# Redesigning a minibinder for a bacterial prolyl isomerase

The target was a bacterial peptidyl-prolyl cis-trans isomerase.

Target sequence: MTTQKQTATLHTNRGDIVVELFGNHAPKTVANFTGLADGSKEYSQPNASGGNSGPFYDGSVFHRVIEGFMIQGGDPTGTGRGGPGYQFADEFHPELQFDRPYLLAMANAGPGTNGSQFFITVGPTPHLNRKHSIFGEVVDPESQKIVDAIATTSTDRADRPLDEVVIQKIELN

Starting binder, 65 residues: MTFKELLNKLEEKYDDFEEYVEEVKEDYEIFKKYHPNIGDEEKLVKLFRKHIALTYSKYEDVLLQ

Every structure and binding outcome below was computed, not measured.

## Trial 1: D27N/L54Y/L64D

D27N/L54Y/L64D was predicted to weaken binding greatly, and no reliable complex emerged. In the starting binder, D27 on helix 2 formed a salt bridge with target K131, L54 on helix 3 nestled among target F69, M70, Q72 and F119, and L64 on helix 4 grazed target R64. Asparagine removed the bridging charge, and tyrosine may have crowded a largely hydrophobic pocket. The starting design remained the incumbent.

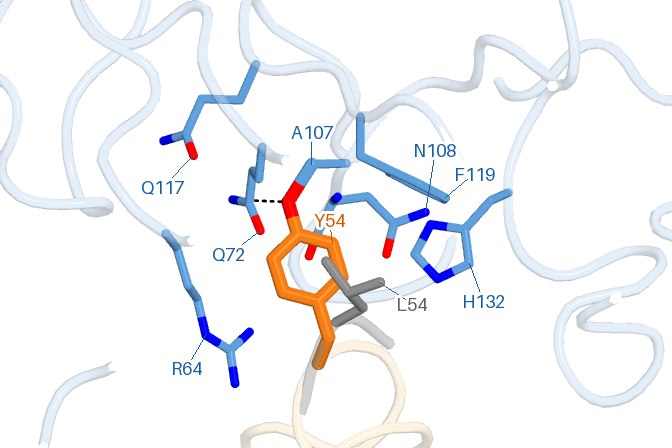
L54Y near target Q72, F119 and H132, with the old side chain gray, the new one orange and target residues blue. In every panel, a dashed line is a polar contact in that particular model; only those that persist from model to model count as bonds in the text.

## Trial 2: F31Y/K50G/L54F

The computed effect of F31Y/K50G/L54F on binding was a large reduction, again without a credible pose. Binder F31, on helix 2, had rested against target H127. Binder K50, on helix 3, had lain along target I66 and paired with D159. Glycine can do neither and tends to destabilize helices, while phenylalanine at binder position 54 may have been too bulky.

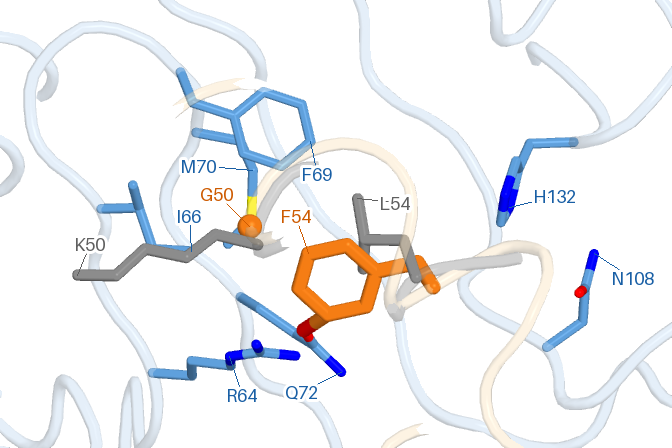
L54F and K50G with target I66, F69, M70 and Q72.

## Trial 3: D27M/H51Q/T55Y

Against the incumbent, D27M/H51Q/T55Y was predicted to make a better binder. M27 traded the salt bridge for contact with target H127 and K131, plausibly using its flexible, nonpolar chain to cover the ring and the lysine's stem. On helix 3, Q51 kept histidine's contact with target F69 and hydrogen bond to H127. Y55 gave up threonine's hydrogen bond to target H132 but spread across N108, G110, K131 and H132. All three substitutions were carried forward, their individual contributions unresolved.

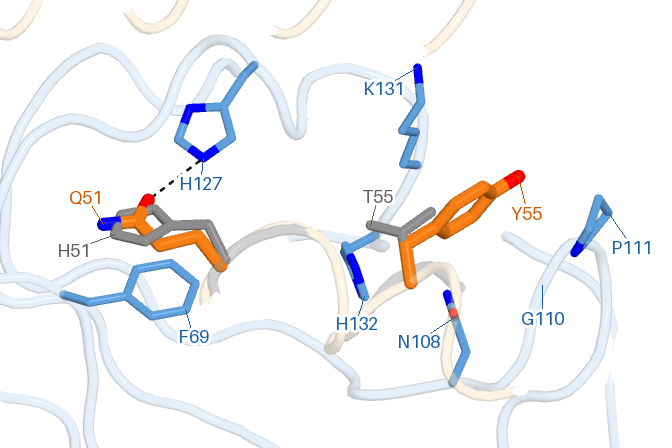
T55Y and H51Q with target F69, G110, H127, K131 and H132.

## Trial 4: I30H/K50Q/Y55F

Due to I30H/K50Q/Y55F, the modelled interaction was severely undermined, leaving its geometry uncertain. Binder I30, on helix 2, had covered target P126 and H127, a patch that may favor a nonpolar partner. K50Q removed the charge facing target D159, and Y55F removed a hydroxyl.

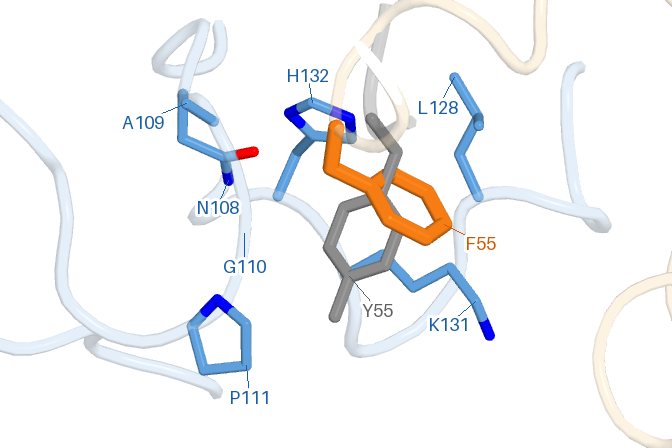
Y55F overlaid on the incumbent's pose, near target N108, G110, K131 and H132.

## Trial 5: F31I/K50A/L54I

Introduced into the binder, F31I/K50A/L54I gave a badly compromised predicted affinity. I31 still touched target H127, and I54 reached more widely than leucine, including to target A107 and L128, though it lost F69. A50 made a backbone hydrogen bond to target R64 but could not reach I66 or D159. The lost salt bridge may have outweighed the added contacts.

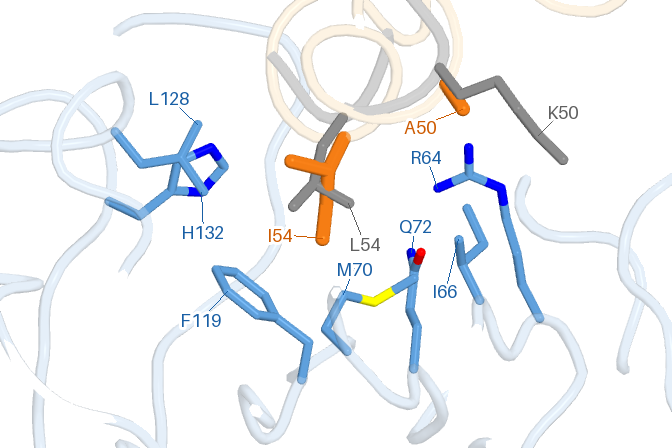
L54I and K50A with target R64, I66, F119 and L128.

## Trial 6: F31E/Q51R/L64H

F31E/Q51R/L64H sharply weakened predicted binding. Yet E31 added a hydrogen bond to target H127, R51 stayed against target F69 while bonding to the backbone of P124, and H64 bonded to target R64. These contacts did not explain the loss, although partly burying charged side chains can cost more than their hydrogen bonds repay.

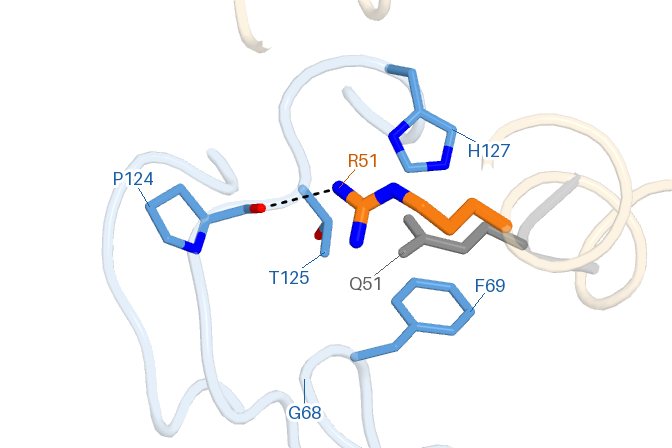
Q51R with target F69, P124 and H127.

## Trial 7: I30W/Y34L/L54M

The predicted effect of I30W/Y34L/L54M was a steep reduction in binding. W30 kept target P126 but lost H127. On helix 2, L34 touched target P124 and P126 as tyrosine had, and M54 retained leucine's partners, now target F69, F119 and H132. With so little changed in the contacts, the size of the drop was hard to explain.

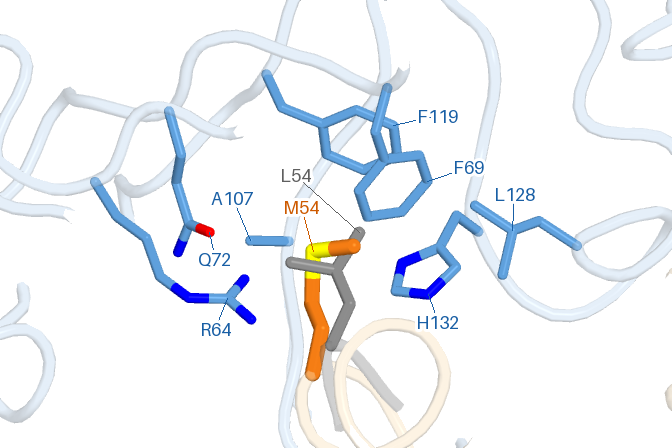
L54M with target F69, F119 and H132.

## Trial 8: F31I/L54F/Y55F

Against the incumbent, F31I/L54F/Y55F was predicted to leave a far poorer binder, with no dependable placement on the target. It removed the ring facing target H127, added one beside target F69 and F119, and took the hydroxyl from binder position 55. Each substitution had appeared in an earlier losing combination, so none could be singled out.

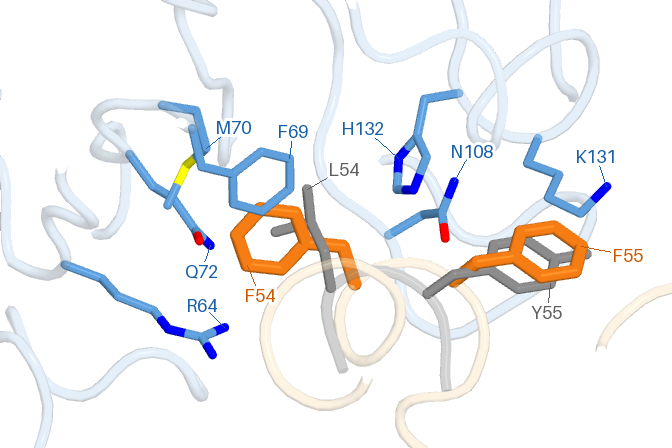
L54F and Y55F with target F69, M70, K131 and H132.

## Trial 9: M27D/Q51H/Y55S

Due to M27D/Q51H/Y55S, the modelled interaction was undermined. This was the starting binder with serine in place of T55. D27 recovered its salt bridge to target K131 but left H127, and H51 again touched target F69 and H127. S55 hydrogen-bonded to target H132 but lacked tyrosine's reach to N108 and G110. Restoring the polar contacts apparently did not make up for the lost coverage.

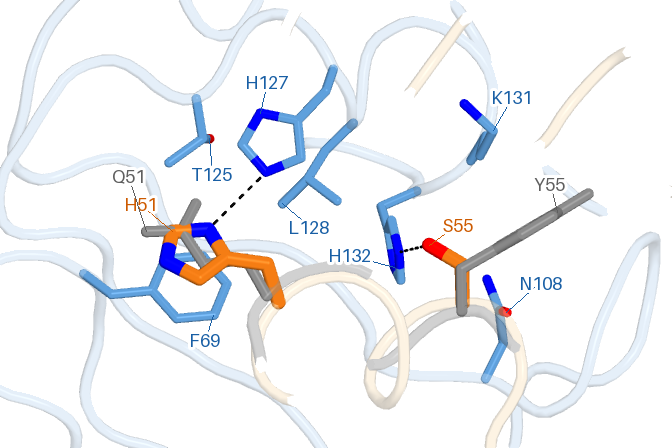
Y55S and Q51H with target F69, H127, K131 and H132.

## Trial 10: E23Y/L54V/L64H

Introduced into the binder, E23Y/L54V/L64H gave a much lower predicted affinity, and the pose shifted. On helix 2, Y23 touched target P111 and K131 but lost glutamate's salt bridge to K131, which binder E26 picked up. V54 kept leucine's partners, adding target M70 and a backbone hydrogen bond with N108, while H64 moved to target A158. The new contacts may simply have reflected a less favorable seating.

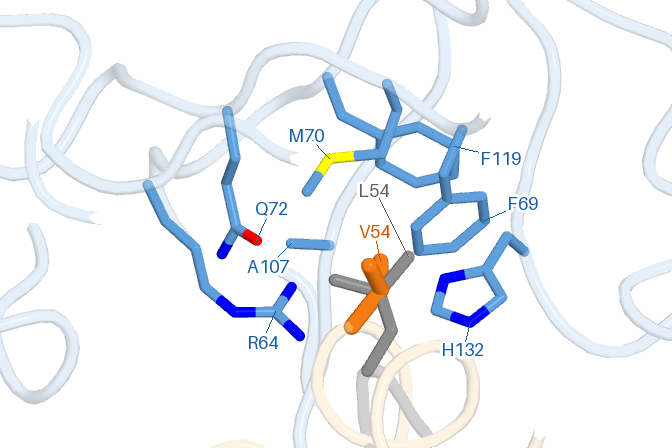
L54V with target F69, M70, F119 and H132.

## Trial 11: K50R/S57I/E60Q

K50R/S57I/E60Q was predicted to weaken binding greatly and produced no trustworthy complex. Arginine preserved the charge that binder K50 had offered target D159, but changed its shape. S57I put a branched, nonpolar side chain in the binder loop skimming target N108 and A109. On helix 4, E60Q removed the charge that had paired with target R64.

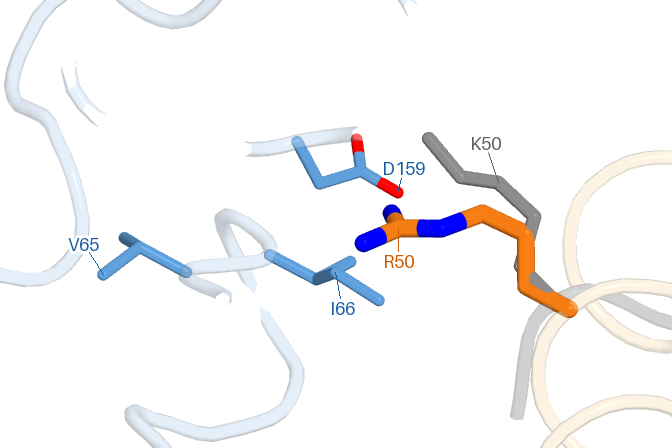
K50R overlaid on the incumbent's pose, near target V65, I66 and D159.

## Trial 12: M27D/L54K/S57G

The computed effect of M27D/L54K/S57G on binding was a large reduction. D27 again exchanged contact with target H127 for the K131 salt bridge, and G57 only brushed target A109. K54 abandoned target F69, F119 and H132 to hydrogen-bond with the backbone of G80, suggesting that its charge was unwelcome among the aromatic rings.

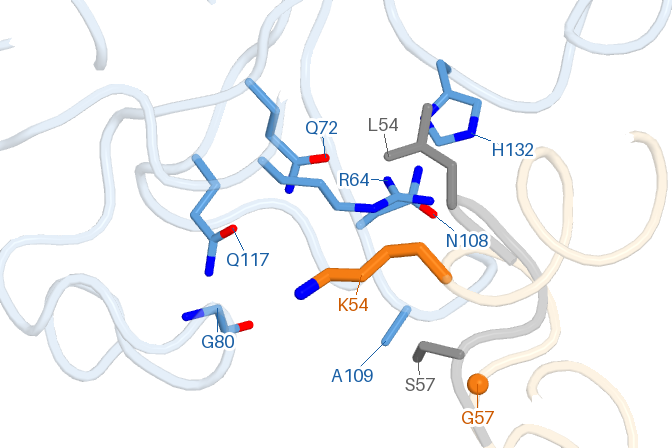
L54K and S57G with target G80, N108, A109 and H132.

## Trial 13: I30L/Y34M/L54A

Against the incumbent, I30L/Y34M/L54A was predicted to make a poorer binder. L30 and M34 preserved their predecessors' contacts around target P126. A54 was too short to reach target F69, F119 or H132, and binder Y55 also lost H132. The drop was milder than in the earlier trials altering L54, hinting that a vacant pocket might cost less than an ill-fitting occupant, though the accompanying substitutions differed.

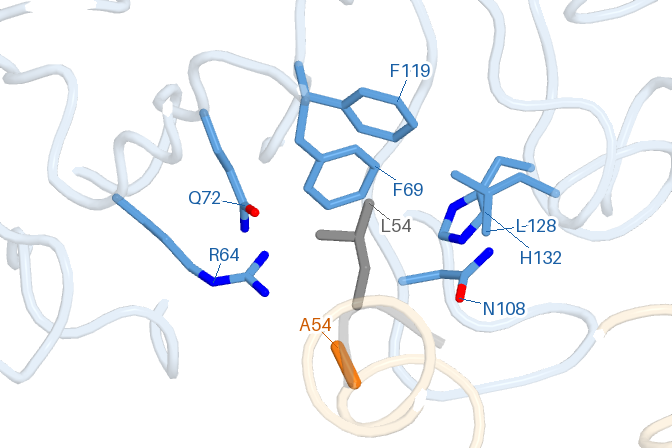
L54A with target F69, N108, F119 and H132.

## Trial 14: F31M/Y34F/Y55D

Due to F31M/Y34F/Y55D, the predicted interaction was heavily undermined, and the binder found no convincing pose. M31 removed the ring beside target H127, and F34 dropped a hydroxyl near target P124 and P126. D55 put a short, charged side chain where tyrosine had lain between target G110 and H132, possibly at a high cost in shed water.

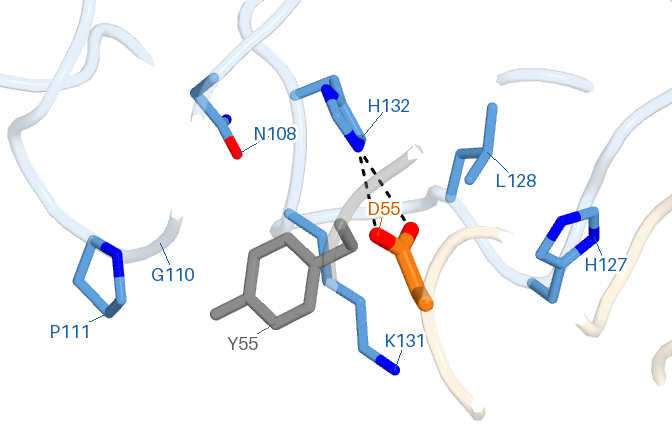
Y55D with target N108, G110, K131 and H132.

## Trial 15: I30L/I52M/E60P

Introduced into the binder, I30L/I52M/E60P gave a severely compromised predicted affinity. L30 held target H127 but lost P126, and on helix 3, M52 lost isoleucine's faint touch on H127. P60 gave up the salt bridge to target R64, and proline may also have distorted helix 4.

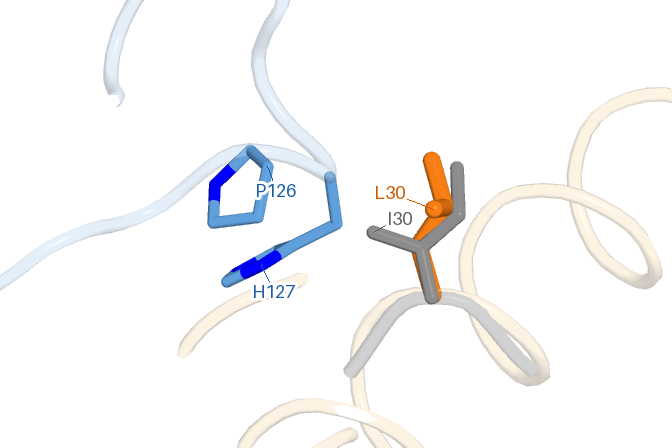
I30L with target P126 and H127.

## Trial 16: M27I/K50R/Y55W

M27I/K50R/Y55W greatly weakened predicted binding, and no reliable pose was found. Isoleucine has less reach than the methionine that had spanned target H127 and K131, while tryptophan demands more room than tyrosine beside target G110 and H132. K50R again featured in a large loss, raising the possibility that target D159 needed more than just a positive partner.

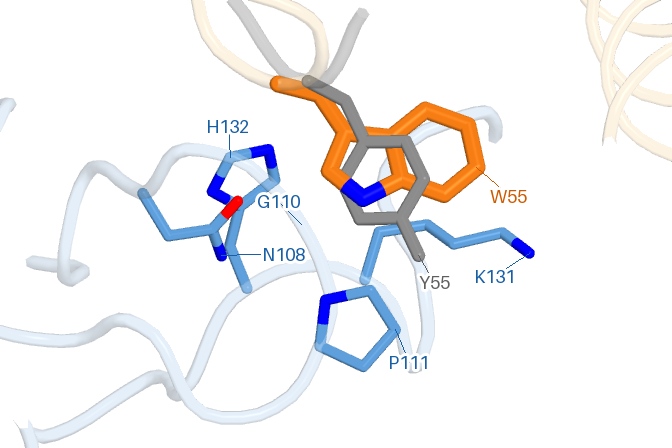
Y55W with target N108, G110, K131 and H132.

## Trial 17: M27I/L54Q/Y56K

The predicted effect of M27I/L54Q/Y56K was a major reduction in binding, with the complex left ill-defined. Besides shortening binder position 27, it offered a polar amide to target F69 and F119. In the binder loop, lysine replaced a tyrosine that had grazed target K131, potentially bringing like charges together.

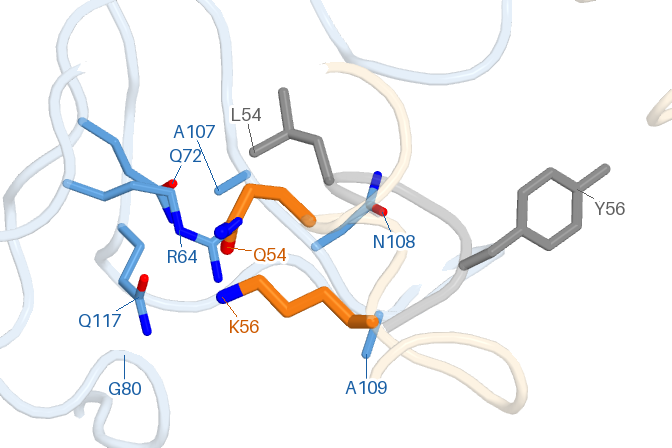
L54Q and Y56K overlaid on the incumbent's pose, near target Q72, G80 and N108.

## Trial 18: H35N/Y55T/K58M

Against the incumbent, H35N/Y55T/K58M was predicted to make a better binder. Restored T55 hydrogen-bonded to target H132, touched K131 and made a backbone hydrogen bond with G110. In the following loop, M58 settled against target A109, a small nonpolar surface that lysine had left unused. Binder loop position 35 made no lasting contact with either side chain.

Binder L54 left target H132 and regained M70 and Q72, while binder Y20 reached target P111. The smaller threonine and nonpolar methionine may together have allowed a closer fit. All three substitutions were carried forward.

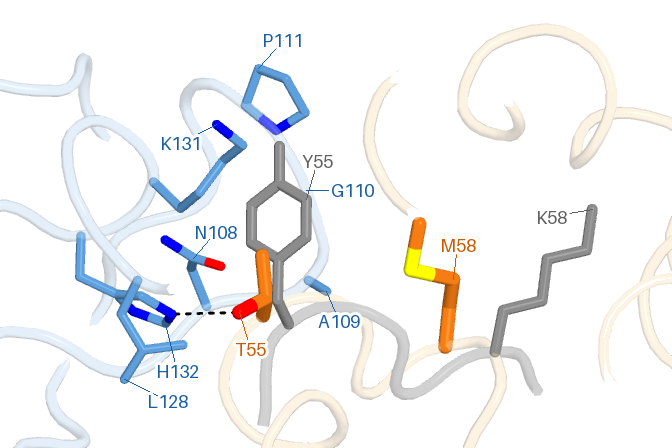
Y55T and K58M with target A109, G110, K131 and H132.

## Trial 19: E23N/S57V/E60S

Due to E23N/S57V/E60S, the modelled interaction was severely undermined, with no credible complex. In the new incumbent, binder E23 paired with target K131, binder S57 hydrogen-bonded to the backbone of target N108, and binder E60 paired with target R81. The substitutions removed both charges and the hydroxyl, a plausible cause of the loss.

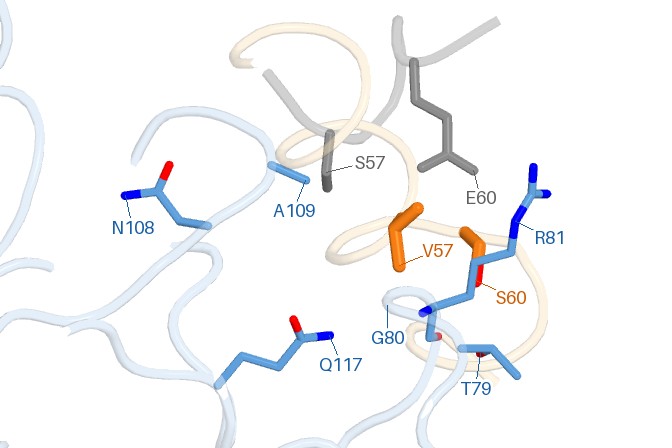
S57V and E60S overlaid on the incumbent's pose, near target R81, N108 and A109.

## The best design

The best design came from trial 18 and differed from the start by D27M/H35N/H51Q/K58M. It was predicted to bind far better than the starting design, through a confidently modelled interface.

Final sequence: MTFKELLNKLEEKYDDFEEYVEEVKEMYEIFKKYNPNIGDEEKLVKLFRKQIALTYSMYEDVLLQ

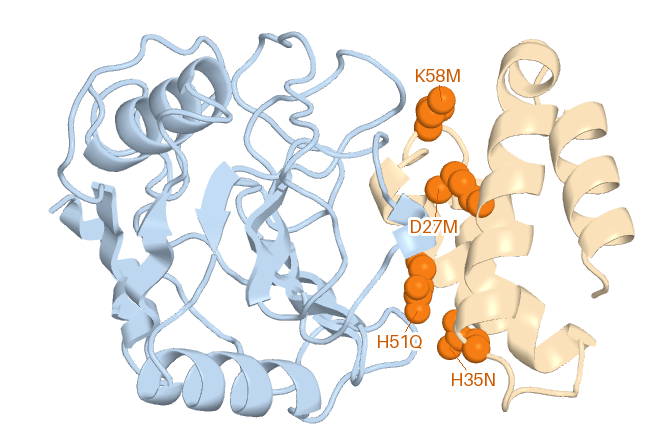
The whole final complex, with the target pale blue, the binder pale orange and side chains that differ from the start as orange spheres.

## What this target wants

Because substitutions always came in groups, these preferences are inferences. On binder helix 3, the predictions favor leucine at 54 in the pocket formed by target F69, M70, Q72 and F119, and lysine at 50 against target I66 and D159. Every variant that replaced either scored lower. They also favor a neutral hydrogen-bonding residue such as Q51 facing target H127. Position 55 accommodated threonine or tyrosine, with threonine bonding to target H132 in the best design.

On helix 2, the predictions favor a largely nonpolar face of M27, I30, F31 and Y34 over target P126 and H127, with E23 pairing with target K131. Beyond helix 3, they favor a small hydrogen-bond donor at 57 for the backbone of target N108, a nonpolar side chain at 58 for target A109, and an acid at 60 for target R81.

The predictions argue against aromatic, polar or charged side chains at binder position 54, replacing F31, and removing the charges at 23, 50 and 60. Even conservative swaps such as K50R and L54I appeared only in designs with much weaker predicted binding, and extra contacts alone were no sign of a better fit.